# Tuning an antibody against a PIN domain protein

The target is a PIN domain-containing protein from Pseudomonadota. Its binding site spans helices and loops rich in arginine and lysine.

Target sequence: MNEGPRLIVLDTNVVLDILHFDEALTRPLRTALETGILHGAVSEATFGEWTRVLTYPVFRLSPAHQAERSATYRAWCDFFTPPAVTGVARCRDRDDQKFLDLAAGLSIPLVSKDRAVLKLRRRRHPQPLIFSPLDACAWLAGGS

Starting antibody Fv: VH: EVKLQESGPSLVKPSQTLSLTCSVTGDSILSDDWSWIRQFPGNRLEYMGFVDLDGKAIYNPSLKSRISITRDTSKNQYYLDLNSVTTEDTAVYYCANDFLDYWGQGTTVTVSS VL: DIELTQSPATLSVTPGNSVSISCRASQSLEDGDGENYLFWYQQKSHESPRLLIKYASYPESGIPSRFSGSGSGTDFTLSINSVETEDLAVYFCQQELTDIYTFGGGTKLEIK

Predicted structure:
């Protein structure tokens, strides 16, 4: 294993919990990202979704605050061109497939709150490994 | 081991609100989505809806104007409210996790004047 | 809604004989990678349902080997080889392809 940071794929709603809402449940993940023990893995497509979501009126973010949030997450992430993969679990929700493909291609976990994604944990041999946010915090603590 | 237990009244009068509690032990309700299912006399099962990890709920369209599913993470409980009940709401009510591999024992609710 | 039609509604069987229960879906339960979102449950008198078979053909842990599932798309079968007296129950199919799950009407297995 390389001595670099641990890698994980975060769906956009988990990134919102960490960065925008500062949810208590996800603070261990936030701390790990801030200290560099953990890095987010992103592709152009998944990072693009993050930047687009920041523009939604519900969040009432100025362009300056949008840029700040975007830059903060970018600093926590490593960018990848998604590897070609086979055997990746298929999600009924097509908007979430890019996260599954990225995590499977890099052989790293995906953290999600999406019911369609979390249901894939029931498959016999799920690829990639999928965590709820609570399970991701437990994985991070156990791995240290 | 995850365990679920329903609680609430066994008799409700027509037009009132049916309110049930599901107590979850052995795991945090923040680790999954959580369901309510009911079983009518004659065995027919109906999935009523669920509450997700964010506390947002999705309901069976047949119930959408009458049903509310909520939760209290500090008590590790989630709830069913069904408004304006009639005798046709008489059923056994179950709570369950999203995968439907863990079910409560069920609680019988009779709607009768 | 995806409707699930079970047949027969009732079966009577002598212990040691085999039975099959049919479940037909109003539309395909197969997702894009070929997985079928059809599940089988057993419910004994005064008990909650118990998961038997996942994804049409995968037995849940601890389920006796005499239970098996087959089928794909819209047509599915639960098979019980060499029925035992403890198998007296109602059997349901259930789909998880949509957000609001649906169940078959149930098949009551009676022991002669």

Antibody residues are marked HC (heavy chain) or LC (light chain) and numbered sequentially along each chain; unmarked residues belong to the target. Every structure and outcome here is computed, not measured in an assay. Each variant is built on and compared with the current lead, initially the starting antibody.

## HC Leu53Ile and LC Tyr101Asp

Does this variant bind less well than the starting antibody? No, it is predicted to bind better, and becomes the current lead.

HC Ile53, in CDR-H2, rests against Lys113 as leucine did. LC Asp101 gives up the tyrosine's hydrogen bonds and packing with Arg115 and Lys119, while new hydrogen bonds form elsewhere to Arg121 and Arg124. Extra negative charge may suit this basic surface, though neither substitution is tested alone.

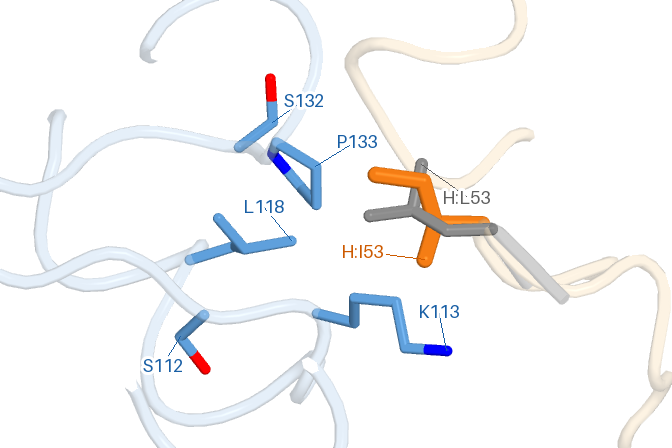
HC Leu53Ile near Lys113 and Leu118, with the old side chain gray, the new one orange and target residues blue. Throughout, dashed lines are the polar contacts of just the one model drawn; some don't hold up in repeat predictions, and the text doesn't count them.

## HC Phe99Asp and LC Gly32Leu

How do these substitutions affect recognition? Predicted recognition suffers badly.

In the current lead, HC Phe99 in CDR-H3 lies against Arg122, and LC Gly32 grazes Arg90. The variant has no reliable modelled placement, so contacts cannot explain the loss. Replacing a flexible glycine might strain CDR-L1.

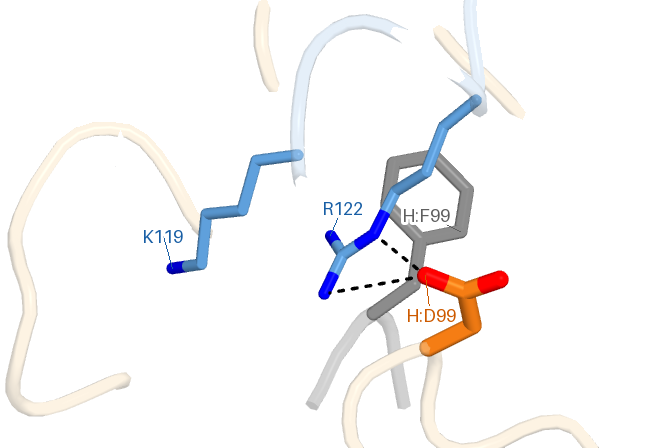
HC Phe99Asp beside Lys119 and Arg122.

## HC Ser31Pro and HC Asp101Asn

Is it true that this pair would impair recognition? Yes, severely, according to the prediction.

HC Ser31 makes a backbone hydrogen bond with Arg121, and HC Asp101 forms a salt bridge with Arg122. Proline restricts the backbone and asparagine removes the charge. Either could matter, but the variant's position on the target is too uncertain to tell.

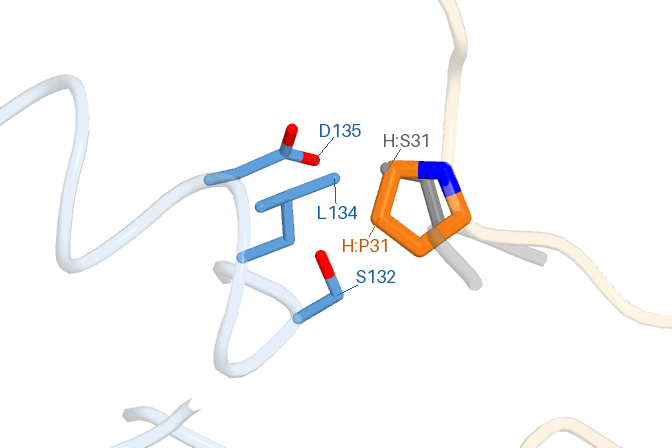
HC Ser31Pro, overlaid on the earlier design's pose, near Ser132, Leu134 and Asp135.

## HC Asp33Phe and HC Phe99Asp

Are these substitutions likely to make the antibody stickier? Yes, it is predicted to be much stickier, and both carry forward.

HC Phe33, in CDR-H1, loses the aspartate's salt bridge to Arg115 but still packs there, as an aromatic ring can against arginine. HC Asp99 trades packing on Arg122 for salt bridges to Lys119 and Arg122. Its earlier failure therefore seems to depend on the accompanying substitution.

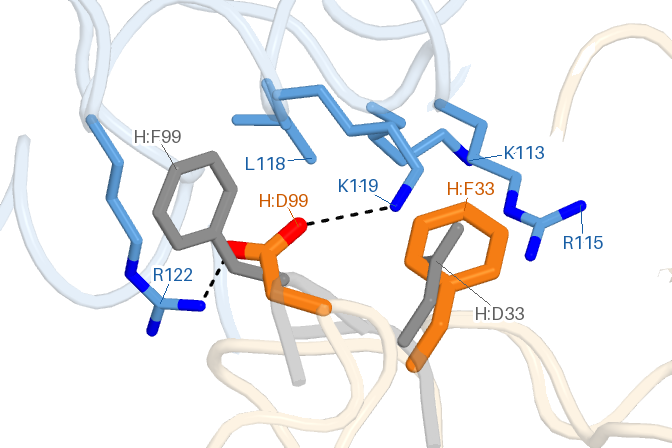
HC Asp33Phe and HC Phe99Asp with Arg115, Leu118, Lys119 and Arg122.

## HC Asp98Trp, LC Tyr37Trp and LC Tyr55Gln

What is the predicted effect on binding, in brief? Strongly negative.

HC Trp98 leans on Leu118 and Lys119, forfeiting salt bridges to Arg115 and Lys119. LC Trp37 leaves Arg92 for Lys119, Arg122 and Arg123, while LC Gln55 swaps packing on Arg123 for a hydrogen bond to the Arg122 backbone. The antibody shifts, perhaps because it must accommodate two bulky rings with one less charge pairing to hold it.

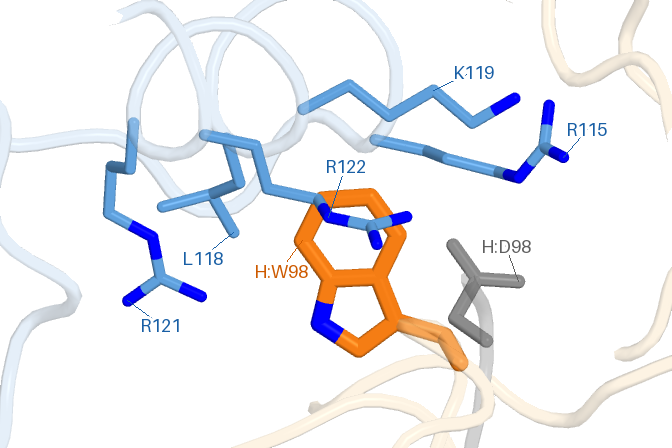
HC Asp98Trp among Arg115, Leu118 and Lys119.

## HC Asp101Asn and LC Tyr37Leu

How does this pair affect the bound state? The modelled complex is destabilised.

HC Asp101 only brushes Arg122 in this lead, and asparagine makes no lasting contact. LC Tyr37 packs against Arg92 and hydrogen-bonds to Arg123; the shorter leucine, lacking a hydroxyl, manages neither. That loss is a plausible cause, though both variants carrying HC Asn101 fare poorly.

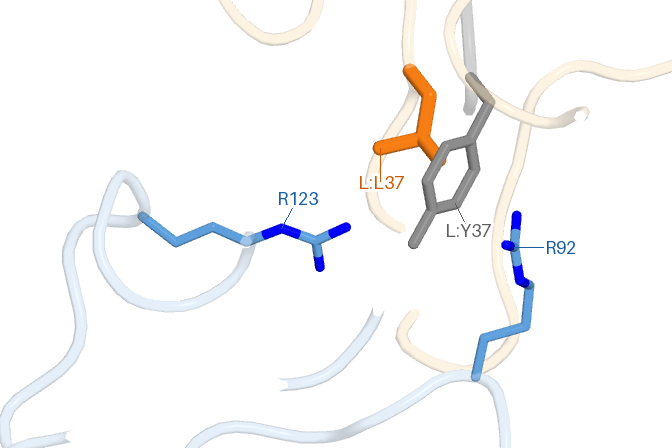
LC Tyr37Leu near Arg92 and Arg123.

## HC Phe33Trp and LC Glu35Gln

Does this variant bind less well than the current lead? Yes, far less well in the prediction.

HC Phe33 sits against Arg115, and LC Glu35 forms a salt bridge with Arg123. The substitutions enlarge one and neutralise the other, but no dependable bound arrangement emerges to show which matters.

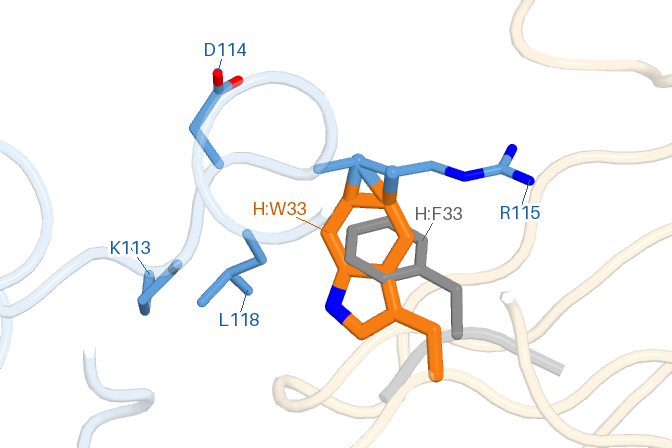
HC Phe33Trp near Lys113, Arg115 and Leu118.

## HC Asp99Phe, LC Tyr58Glu and LC Glu96Asp

What do these three do for recognition? Predicted recognition improves, making this variant the current lead.

The restored HC Phe99 packs against Lys119 and Arg122 in place of salt bridges, so charge seems optional here. In CDR-L2, LC Glu58 replaces a tyrosine that had no stable contact, pairing with Arg123 and hydrogen-bonding to the Arg124 backbone. LC Asp96 preserves the glutamate's contacts with Arg92 and Lys119. The new CDR-L2 contacts may help, but their contribution is not isolated.

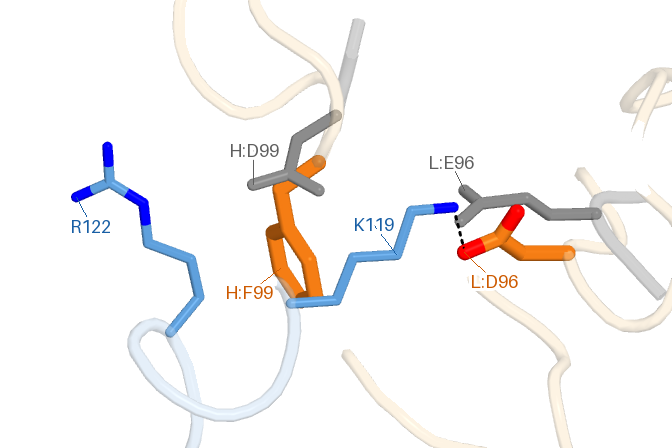
LC Glu96Asp and HC Asp99Phe beside Lys119 and Arg122.

## HC Phe99Tyr and LC Asp96Tyr

Would two tyrosines here impair recognition? Yes, a large loss is predicted.

HC Tyr99 keeps Arg122 but lets go of Lys119. LC Tyr96, in CDR-L3, still touches Lys119 but loses the salt bridge to it and the backbone hydrogen bond with Arg92. The lysine may need its acidic partner.

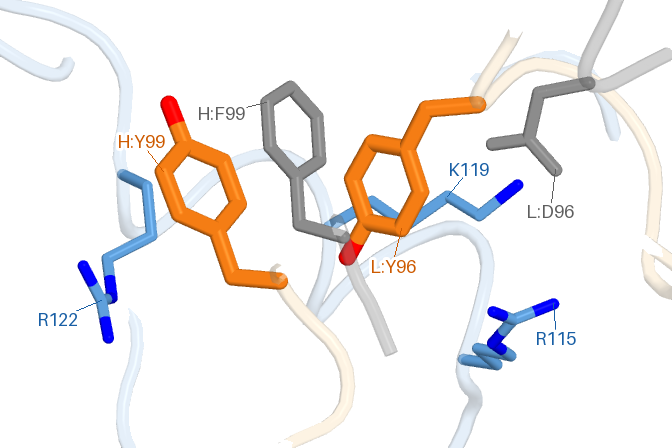
LC Asp96Tyr and HC Phe99Tyr near Arg115, Lys119 and Arg122.

## HC Phe33Trp, LC Asp96Gly and LC Thr98Asp

Is this combination likely to be stickier? No, it is expected to be much less sticky.

HC Trp33 holds Arg115 and hydrogen-bonds to the Lys113 backbone, but loses Leu118. LC Gly96 retains only a backbone hydrogen bond with Lys119. LC Asp98, like the threonine, scarcely reaches the target, so it probably cannot replace the missing salt bridge.

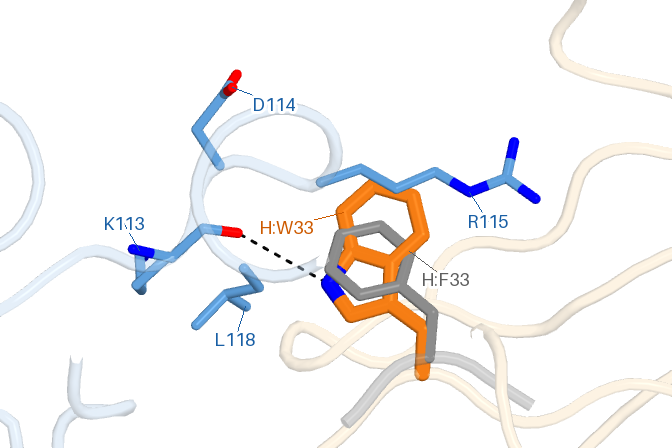
HC Phe33Trp with Lys113, Arg115 and Leu118.

## HC Phe50Glu, HC Asp54Tyr and LC Asp96Ser

In short, what is the effect on predicted binding? Sharply negative.

HC Glu50 adds salt bridges to Arg115 and Lys119 where phenylalanine packed on Arg115. HC Tyr54 removes an unfavorable charge near Asp17, but also the salt bridge to Lys113. LC Ser96 loses Arg92 and Lys119, and the antibody repositions. New charge pairs apparently do not make up for the old ones.

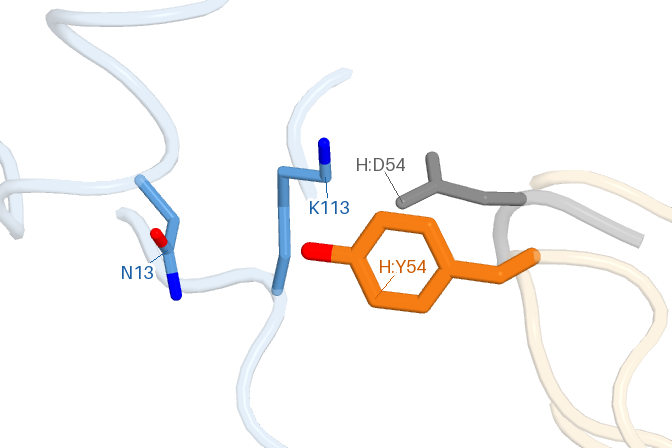
HC Asp54Tyr near Asn13 and Lys113.

## HC Phe33Tyr, HC Asp54Gln and HC Asp101Trp

How would you characterise the impact on the bound state? It is greatly destabilised in the model.

HC Tyr33 keeps the ring's packing and adds hydrogen bonds to the Lys113 and Arg115 backbone. HC Gln54 and HC Trp101, however, exchange salt bridges with Lys113 and Arg122 for packing. Losing two acids on such a positive surface may outweigh the additions.

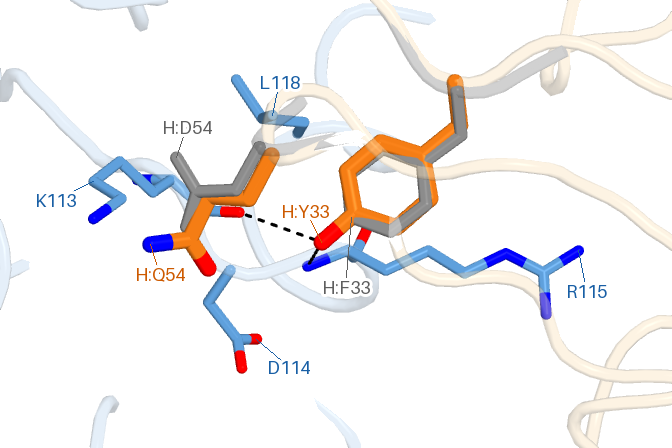
HC Phe33Tyr and HC Asp54Gln near Lys113, Arg115 and Leu118.

## HC Phe99Leu and LC Tyr55Glu

Does this variant bind less well than the current lead? Yes, predicted binding weakens.

HC Leu99 touches Lys119 and Arg122 just as phenylalanine does. LC Glu55 adds a salt bridge to the tyrosine's packing on Arg123, but LC Glu58 loses its own. The two acids may compete for one arginine, leaving little to offset the loss of two rings.

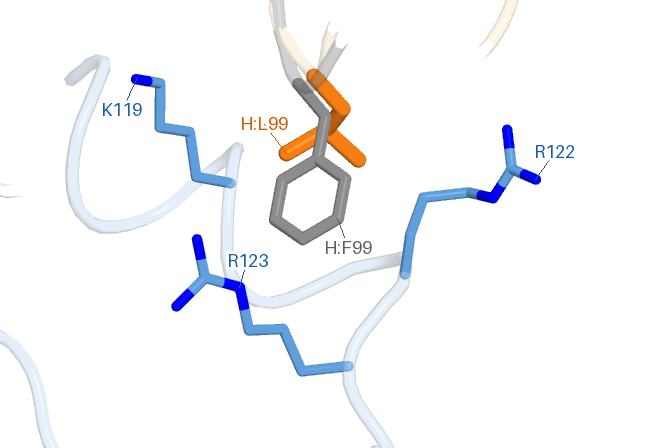
HC Phe99Leu beside Lys119, Arg122 and Arg123.

## HC Phe50Thr, HC Asp101Phe and LC Leu97Phe

How does recognition respond to this trio? It suffers in the prediction.

HC Thr50 stays against Arg115 and adds a hydrogen bond, while LC Phe97 keeps the leucine's backbone bond with Arg92. HC Phe101 abandons the Arg122 salt bridge without finding another partner, a possible source of the decline.

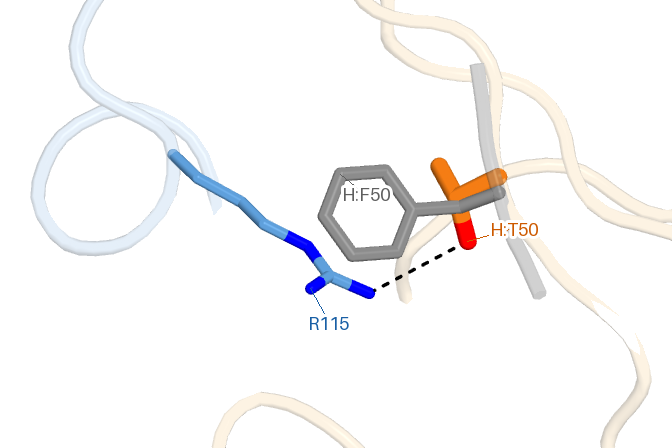
HC Phe50Thr next to Arg115.

## HC Leu30Tyr and LC Leu97Met

Is it true that these substitutions would impair recognition? Yes, recognition is predicted to decline.

HC Tyr30 packs against Leu25 and Leu134, which leucine only skims. LC Met97 loses the backbone hydrogen bond with Arg92, which may count for more than the added hydrophobic contact.

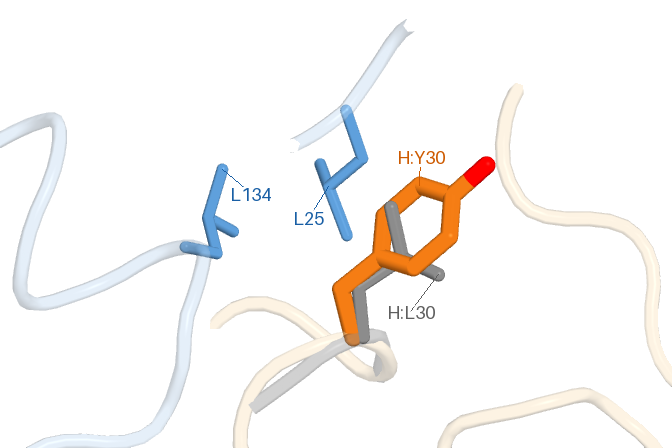
HC Leu30Tyr beside Leu25 and Leu134.

## The resulting design

The best design is the lead established by HC Asp99Phe, LC Tyr58Glu and LC Glu96Asp. It differs from the start by HC Asp33Phe, HC Leu53Ile, LC Tyr58Glu, LC Glu96Asp and LC Tyr101Asp, and is predicted to bind far better, with a confidently modelled interface.

Its sequence: VH: EVKLQESGPSLVKPSQTLSLTCSVTGDSILSDFWSWIRQFPGNRLEYMGFVDIDGKAIYNPSLKSRISITRDTSKNQYYLDLNSVTTEDTAVYYCANDFLDYWGQGTTVTVSS VL: DIELTQSPATLSVTPGNSVSISCRASQSLEDGDGENYLFWYQQKSHESPRLLIKYASEPESGIPSRFSGSGSGTDFTLSINSVETEDLAVYFCQQDLTDIDTFGGGTKLEIK

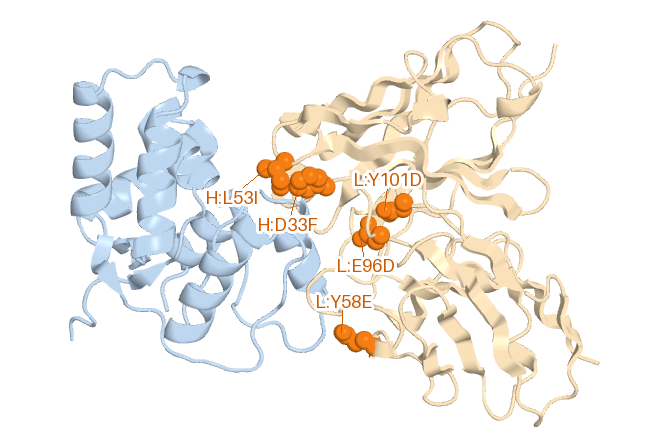
The whole final complex, with the target pale blue, the antibody pale orange and side chains that differ from the start as orange spheres.

## What this target wants

The predictions favor well-placed acids facing the basic residues: HC Asp54 at Lys113, HC Asp98 and LC Asp99 at Arg115, LC Asp96 at Lys119, HC Asp32 at Arg121, HC Asp101 at Arg122, and LC Glu35 and LC Glu58 at Arg123.

Between these, they favor aromatic packing: HC Phe33 and HC Phe50 against Arg115, LC Tyr37 against Arg92 and LC Tyr55 against Arg123. HC position 99 accepts phenylalanine or aspartate in the right company.

They disfavor removing the acids at HC 54, 98 and 101 or LC 35 and 96, enlarging HC Phe33, crowding another acid onto Arg123, and disturbing the backbone hydrogen bonds with Arg92. Because every variant combines substitutions, these preferences are inferences rather than isolated effects.